A binder for the Rho-binding antiterminator from Marinobacter has to satisfy an exposed β-strand edge. The backbone there offers hydrogen bonds to a partner strand, while the neighbouring side chains mix hydrophobic patches with polar and charged groups that are costly to bury unpaired.

The target sequence is: MPNFPSTPSATASYSVQGMLQEYLGSGQLTEVVYRDSAGQICTVHDVIRELCSRAGQDFLLLGRGTMLPLDHVITINGRLLAGSTG

We start from this 75-residue minibinder: QSKKEALIKAYLKMGIFPLKLIIGGKTYNFLFTKNPEPELKELIRILRENGISEKQIRRHVRIVRRIVREELKNN

Predicted starting complex, target first:
Amino acid sequence: MPNFPSTPSATASYSVQGMLQEYLGSGQLTEVVYRDSAGQICTVHDVIRELCSRAGQDFLLLGRGTMLPLDHVITINGRLLAGSTG
Amino acid sequence: QSKKEALIKAYLKMGIFPLKLIIGGKTYNFLFTKNPEPELKELIRILRENGISEKQIRRHVRIVRRIVREELKNN
Repeated sequence: MPNFPSTPSATASYSVQGMLQEYLGSGQLTEVVYRDSAGQICTVHDVIRELCSRAGQDFLLLGRGTMLPLDHVITINGRLLAGSTG
Repeated sequence: QSKKEALIKAYLKMGIFPLKLIIGGKTYNFLFTKNPEPELKELIRILRENGISEKQIRRHVRIVRRIVREELKNN
């Protein structure tokens, strides 16, 4: 089931989508640890509203409007992002 | 963004690891040193006040402690 234009095409992205289903639309506070564009480690506690794609890259849309590039995410609720390479 | 990158690297050379926490619509800035325990106590306090479970706090602290030690060990 490849979905190139509107969703991630890589198998790792598909695997990450499955993992994210637990959190998407749940309404519960979720801990996300990520690196910002400057390389600083950031921790945010917010709800995860949506996984969306722009120009072939995936982003997490958080409840307060933050758009996090998925490939900058390190952990979600302490779970290492399984798709960091695949 | 390159100016912020350089600032973060300068902090690391000084033995300081900056970390940002965003919770409850607020931003908290921590400056961890080689002895991270005082800053970790404050991080834990803030997480508890915001209703984060003890299990989640321990897991998060373990990750932060490891990152701080590895980043400052090399500088």

Every structure and outcome here comes from computation, with nothing measured at the bench. In the starting model, binder Lys20 and Ile22 pair through their backbones with target Ile41, Thr43 and His45, and three helices add contacts around that strand. Each trial mutates the best binder so far, which I call the template.

The first trial is His60Gln, in the third helix, where the histidine hydrogen-bonds to target Glu31 and rests against Glu31 and Thr43. The bottom line is greatly improved predicted binding. Glutamine keeps that packing and hydrogen-bonds to target Thr43 and His45. Its flexible amide, both donor and acceptor, probably fits these polar groups better than a rigid ring does. This variant becomes the template.

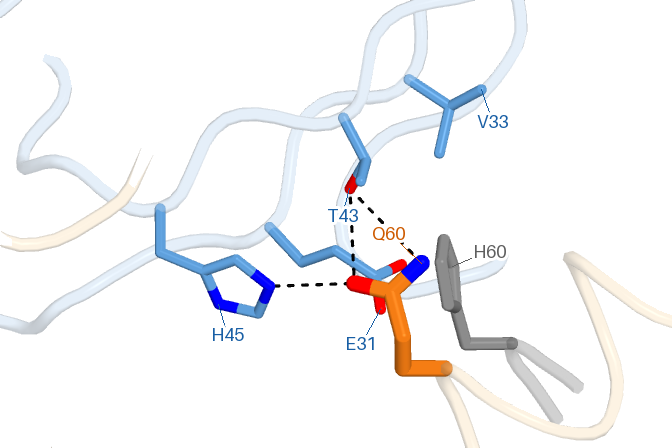
His60Gln beside target Glu31, Val33, Thr43 and His45, with the old side chain gray, the new one orange and target residues blue. These views use one predicted model apiece and draw its polar contacts as dashes; the text goes by what most predictions agree on, which may be fewer bonds.

The next trial combines Glu5Lys with Gln60His. Glu5, in the first helix, only grazes target Ala38, while Gln60 makes the bonds just described. In the prediction, the pair seems to hurt binding badly. Lys5 settles against Ala38, and His60 bonds to target Glu31 again at the expense of the bonds to Thr43 and His45. Given the first trial, I suspect the reversion, although the lysine is not tested alone.

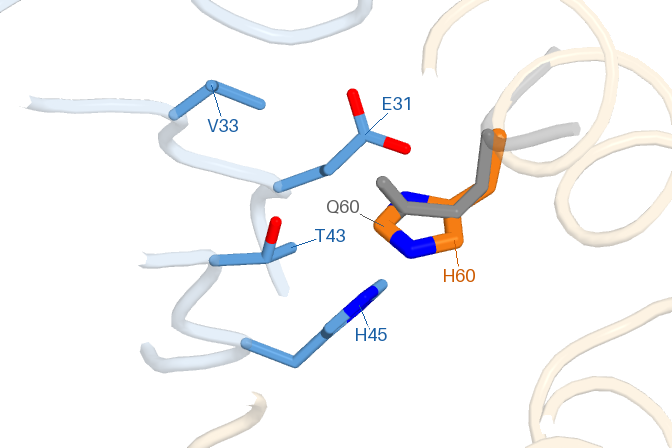
Gln60His with target Glu31, Val33, Thr43 and His45.

Leu47Phe alters a second-helix leucine that leans on target His45. This variant's computed binding is much weaker than the template's. The phenylalanine still meets His45, but binder Gln60 loses its hydrogen bond and packing with target Thr43. The larger ring may crowd this corner and displace its neighbours.

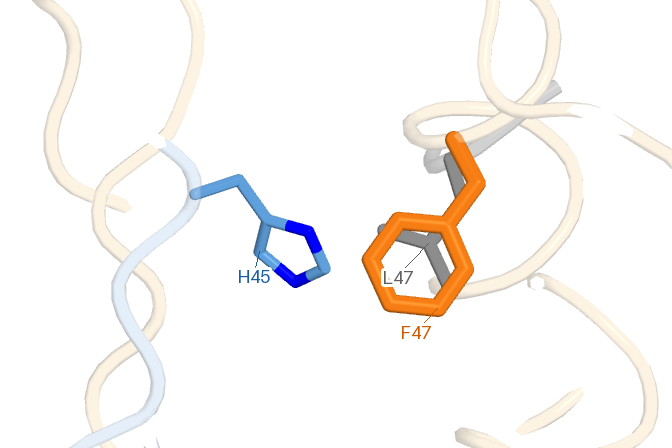
Leu47Phe next to target His45.

Gln56His and Ile67Arg come together in the third helix, where Gln56 skims target Leu29 and Glu31, and Ile67 lies against target Ile41. The modelled effect on binding is a large impairment. His56 finds no stable partner, and Arg67 reaches target Ile74 but sits near the like charge of Arg35. Binder Arg59 gains a salt bridge to target Glu31, while binder Gln60 and Ile63 let go of target Thr43 and Gly78, respectively. Repulsion and lost hydrophobic packing are plausible causes, though the two mutations cannot be separated.

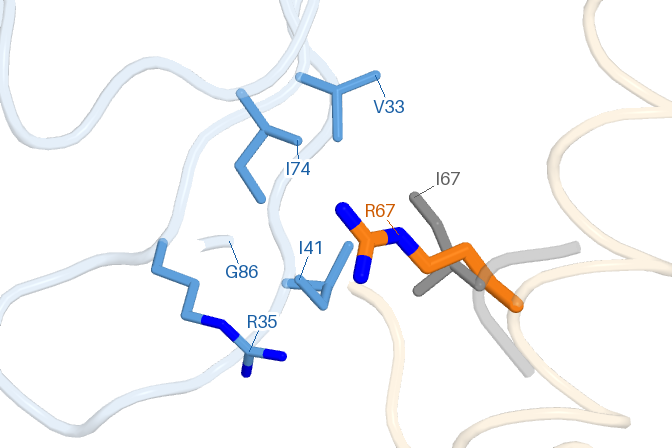
Ile67Arg among target Val33, Arg35, Ile41 and Ile74.

Leu47Met returns to the leucine resting on target His45. Predicted affinity after this mutation stands below the template's. Methionine hardly reaches His45, and binder Gln60 loses its hydrogen bond to that residue. A longer, unbranched chain may fit awkwardly here and unsettle the nearby polar contacts.

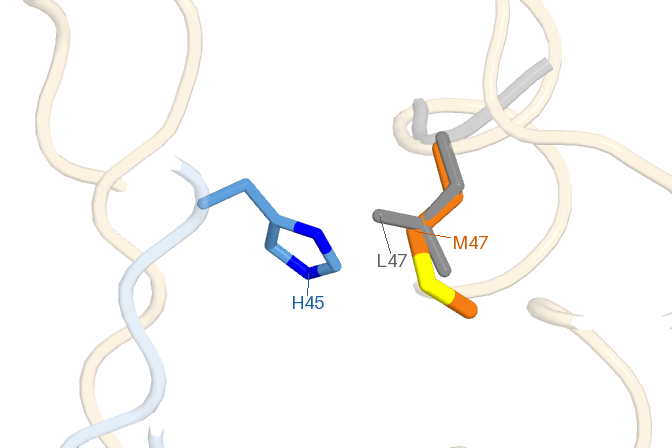
Leu47Met next to target His45.

Glu5Met replaces the glutamate at the fringe of target Ala38. The upshot is that computed binding is essentially unaffected, so the template stays. Methionine makes fuller contact with Ala38, but a lone methyl group presumably offers little surface to bury.

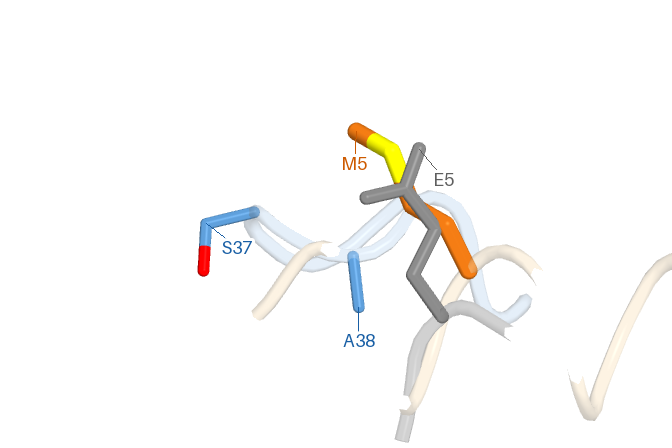
Glu5Met near target Ser37 and Ala38.

Gly24Trp falls in the loop after the binder's pairing strand, where glycine just brushes target Arg64. The mutation seems to hurt predicted binding. Yet tryptophan lies against target Leu29 and Arg64 and adds backbone hydrogen bonds involving His45 and Arg64. Those gains do not explain the loss, although accommodating so large a ring system might strain the loop.

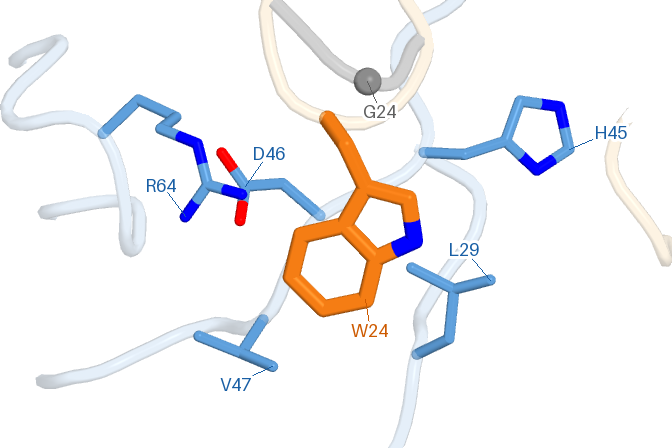
Gly24Trp with target Leu29, His45, Asp46, Val47 and Arg64.

Gly24Asp puts a carboxylate on the same position, at the edge of target Arg64. This variant's expected binding is on par with the template's, and glycine stays. Asp24 forms a salt bridge with Arg64, and binder Gln56 picks up a hydrogen bond to target Asn77. Such polar pairs may only repay the cost of shedding their water.

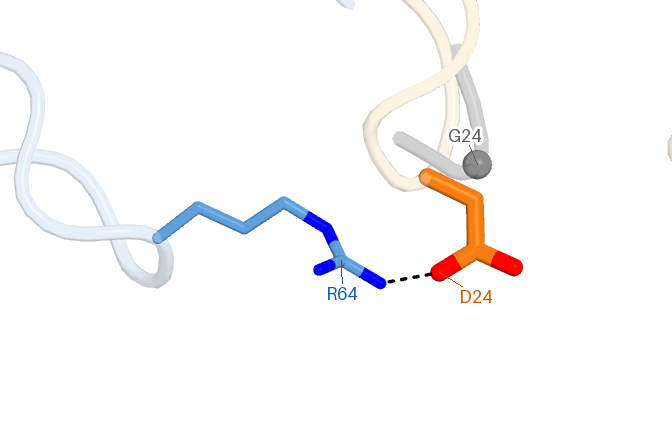
Gly24Asp facing target Arg64.

Glu5Val puts a branched hydrophobe where glutamate glances off target Ala38. For modelled binding it is a probable wash, and it is not kept. Valine sits against Ala38 as methionine does, again suggesting that this contact is worth little.

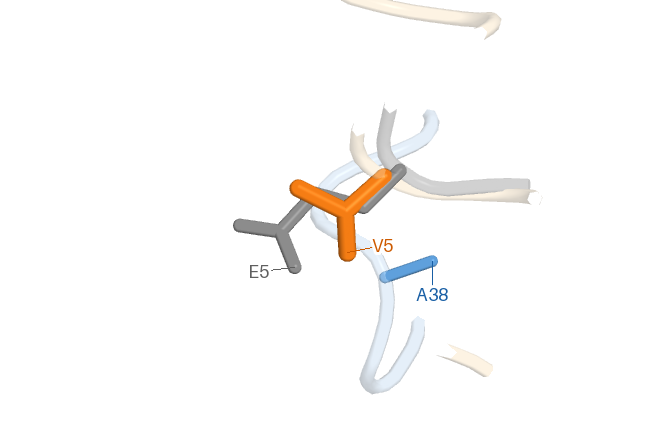
Glu5Val beside target Ala38.

Arg59Ala truncates a third-helix arginine that hydrogen-bonds to target Asn77 and lies along Asn77 and Gly78. Computed affinity falls below that of the template. Alanine is left with faint contacts to target Glu31 and Gly78, so arginine's reach and polar tip probably help hold this target loop.

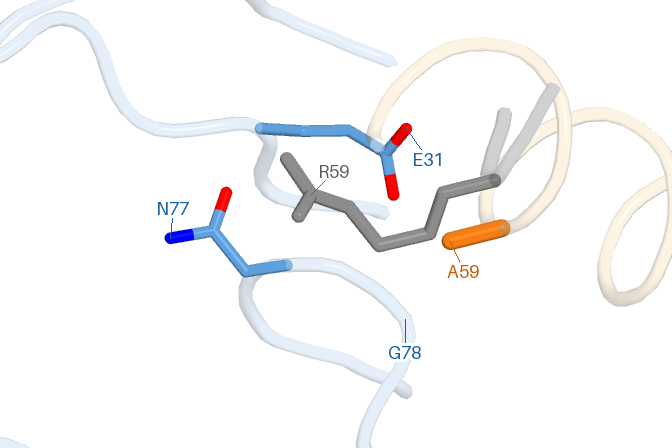
Arg59Ala with target Glu31, Asn77 and Gly78.

Glu39Ile changes a second-helix residue that has no persistent contact with the target. The net result is no real change in predicted binding, and the template stands. Isoleucine finds no partner either, as one would expect away from the interface.

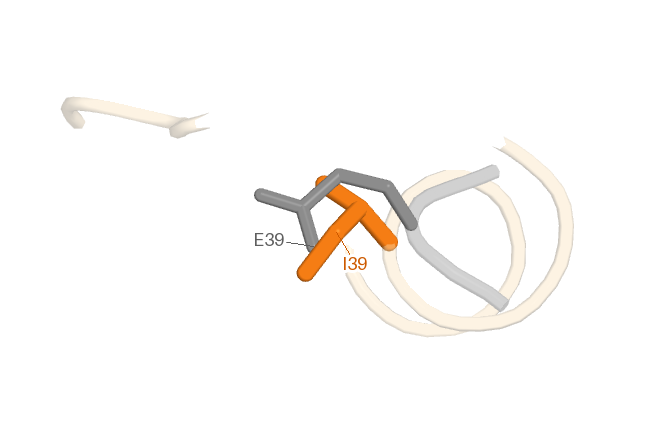
Glu39Ile, with no target residue close enough to draw.

Gly25Ile replaces the adjacent loop glycine, which also lightly touches target Arg64. By the calculation, this seems to hurt binding severely. The variant cannot be placed reliably on the target, so there are no new contacts to interpret. Glycine may allow a backbone turn that a β-branched residue cannot adopt.

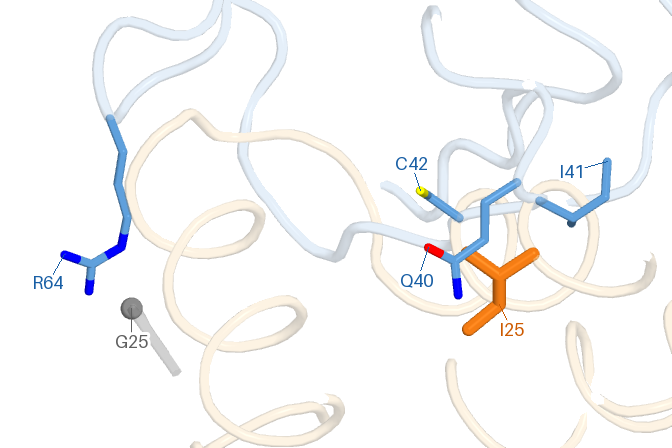
Gly25Ile laid onto the template's pose, with target Gln40, Ile41, Cys42 and Arg64.

Phe17Leu sits in the binder's pairing strand, where the ring rests on target Ile41. This variant's predicted binding is stronger than the template's. Leucine itself makes only light contact, but binder Leu19 now closes onto Ile41, while binder Ile8 leaves target Ala38. The smaller side chain probably lets the strand seat more comfortably. Leu17 joins Gln60 in the template.

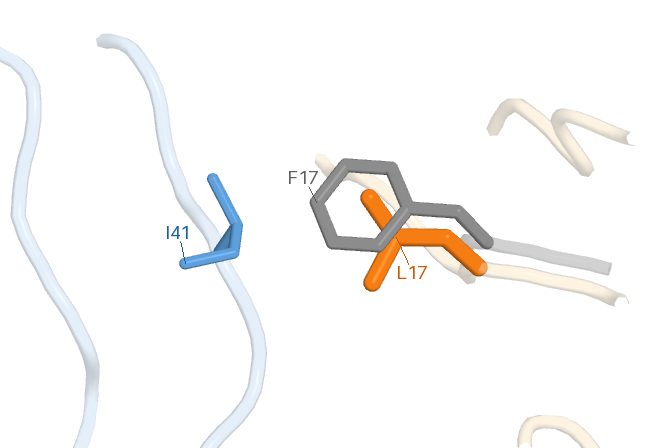
Phe17Leu beside target Ile41.

The next trial pairs Ile52Leu with Ile63Thr. Ile52, in a loop, contacts target His45, and Ile63, in the third helix, covers target Gly78. Together they give a probable improvement in computed binding. Leu52 lightly touches target Leu29 and His45, Thr63 skims target Glu31, Val33, Thr75 and Gly78, and binder Ile67 gains packing against target Val33. A smaller, polar threonine might let the helix settle on this partly polar surface, but either mutation could be responsible. Both enter the template.

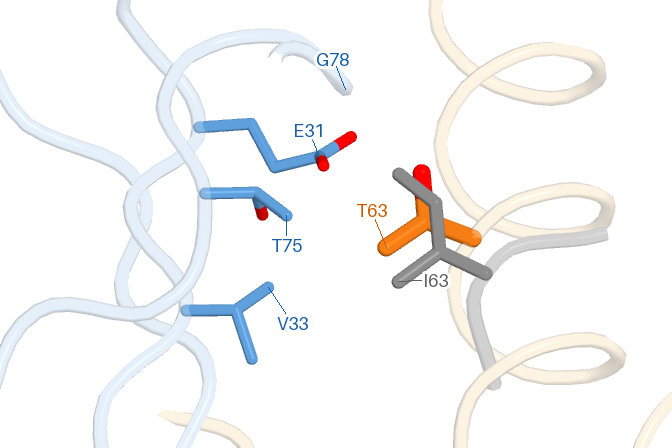
Ile63Thr among target Glu31, Val33, Thr75 and Gly78.

Gly24Tyr revisits the loop glycine that grazes target Arg64. Predicted affinity stands level with the template's, and the mutation is not carried forward. Tyrosine lies against target Leu29 to no evident profit. The position apparently has room for some side chains, even an aromatic one smaller than tryptophan.

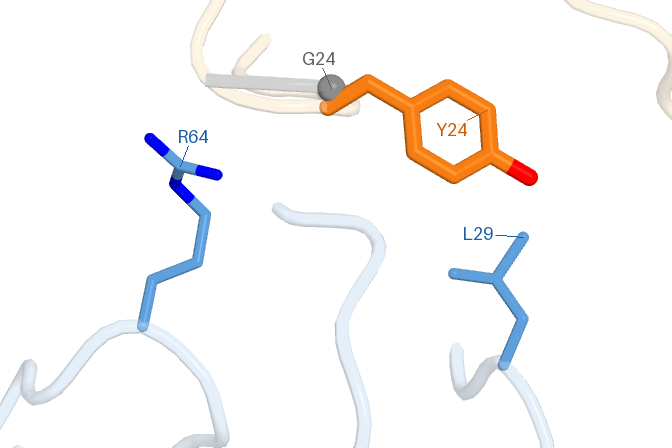
Gly24Tyr with target Leu29 and Arg64.

Leu47Ser shortens the side chain that abuts target His45. On balance, modelled binding is about the same, and leucine stays. Serine makes no lasting target contact, and binder Gln60 loses its backbone hydrogen bond with target Glu31 and its hold on Thr43. Binder Leu52, however, now presses on His45 and may compensate. Since the Thr43 bond goes here without penalty, its loss alone is unlikely to explain the phenylalanine result, though the templates differ.

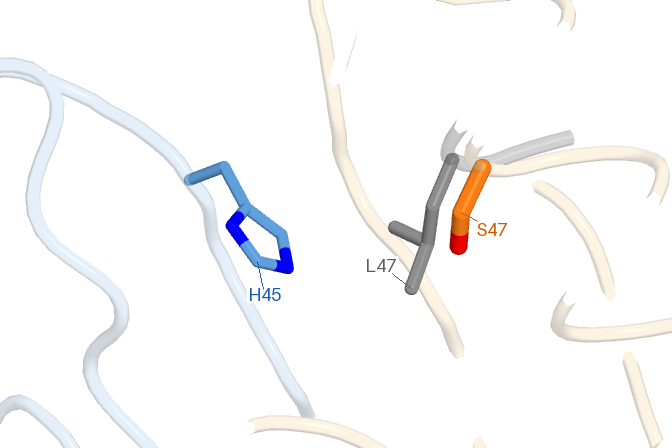
Leu47Ser next to target His45.

The best design overall carries Phe17Leu, Ile52Leu, His60Gln and Ile63Thr. Its interface is modelled with confidence, and it is predicted to bind far better than the starting design.

Its sequence is: QSKKEALIKAYLKMGILPLKLIIGGKTYNFLFTKNPEPELKELIRILRENGLSEKQIRRQVRTVRRIVREELKNN

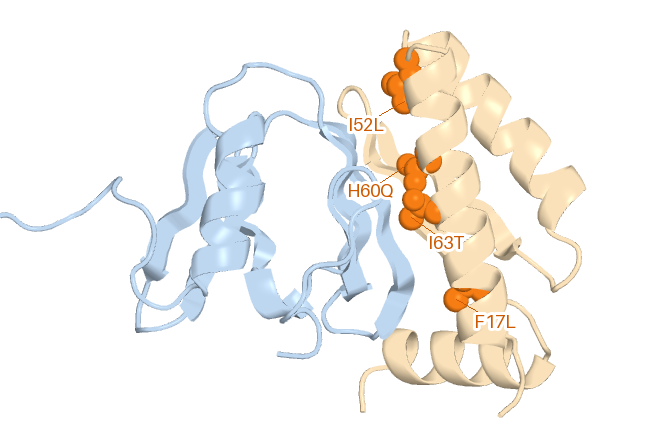
The whole final complex, with the target pale blue, the binder pale orange and side chains that differ from the start as orange spheres.

The predictions favor a binder whose residues 20 to 22 pair with the target edge from Ile41 to His45, backed by well-fitted side chains. The clearest preference is for glutamine over histidine at binder position 60, facing target Thr43 and His45. Binder Arg59 supplies the reach to target Asn77, and the binder's aliphatic Leu17, Leu19 and Ile67 cover the target's Ile41 and Val33 patch. Leu52 and Thr63 are favored as a pair on the binder. Its Lys4 and Glu71 form salt bridges with target Asp36 and Arg35, respectively, although no trial tests them.

Extra contacts from binder positions 5 and 24 bring no predicted gain. The models favor keeping glycine at 25, and avoiding tryptophan at 24, phenylalanine or methionine at 47 and, less certainly, a positive charge at 67 beside target Arg35.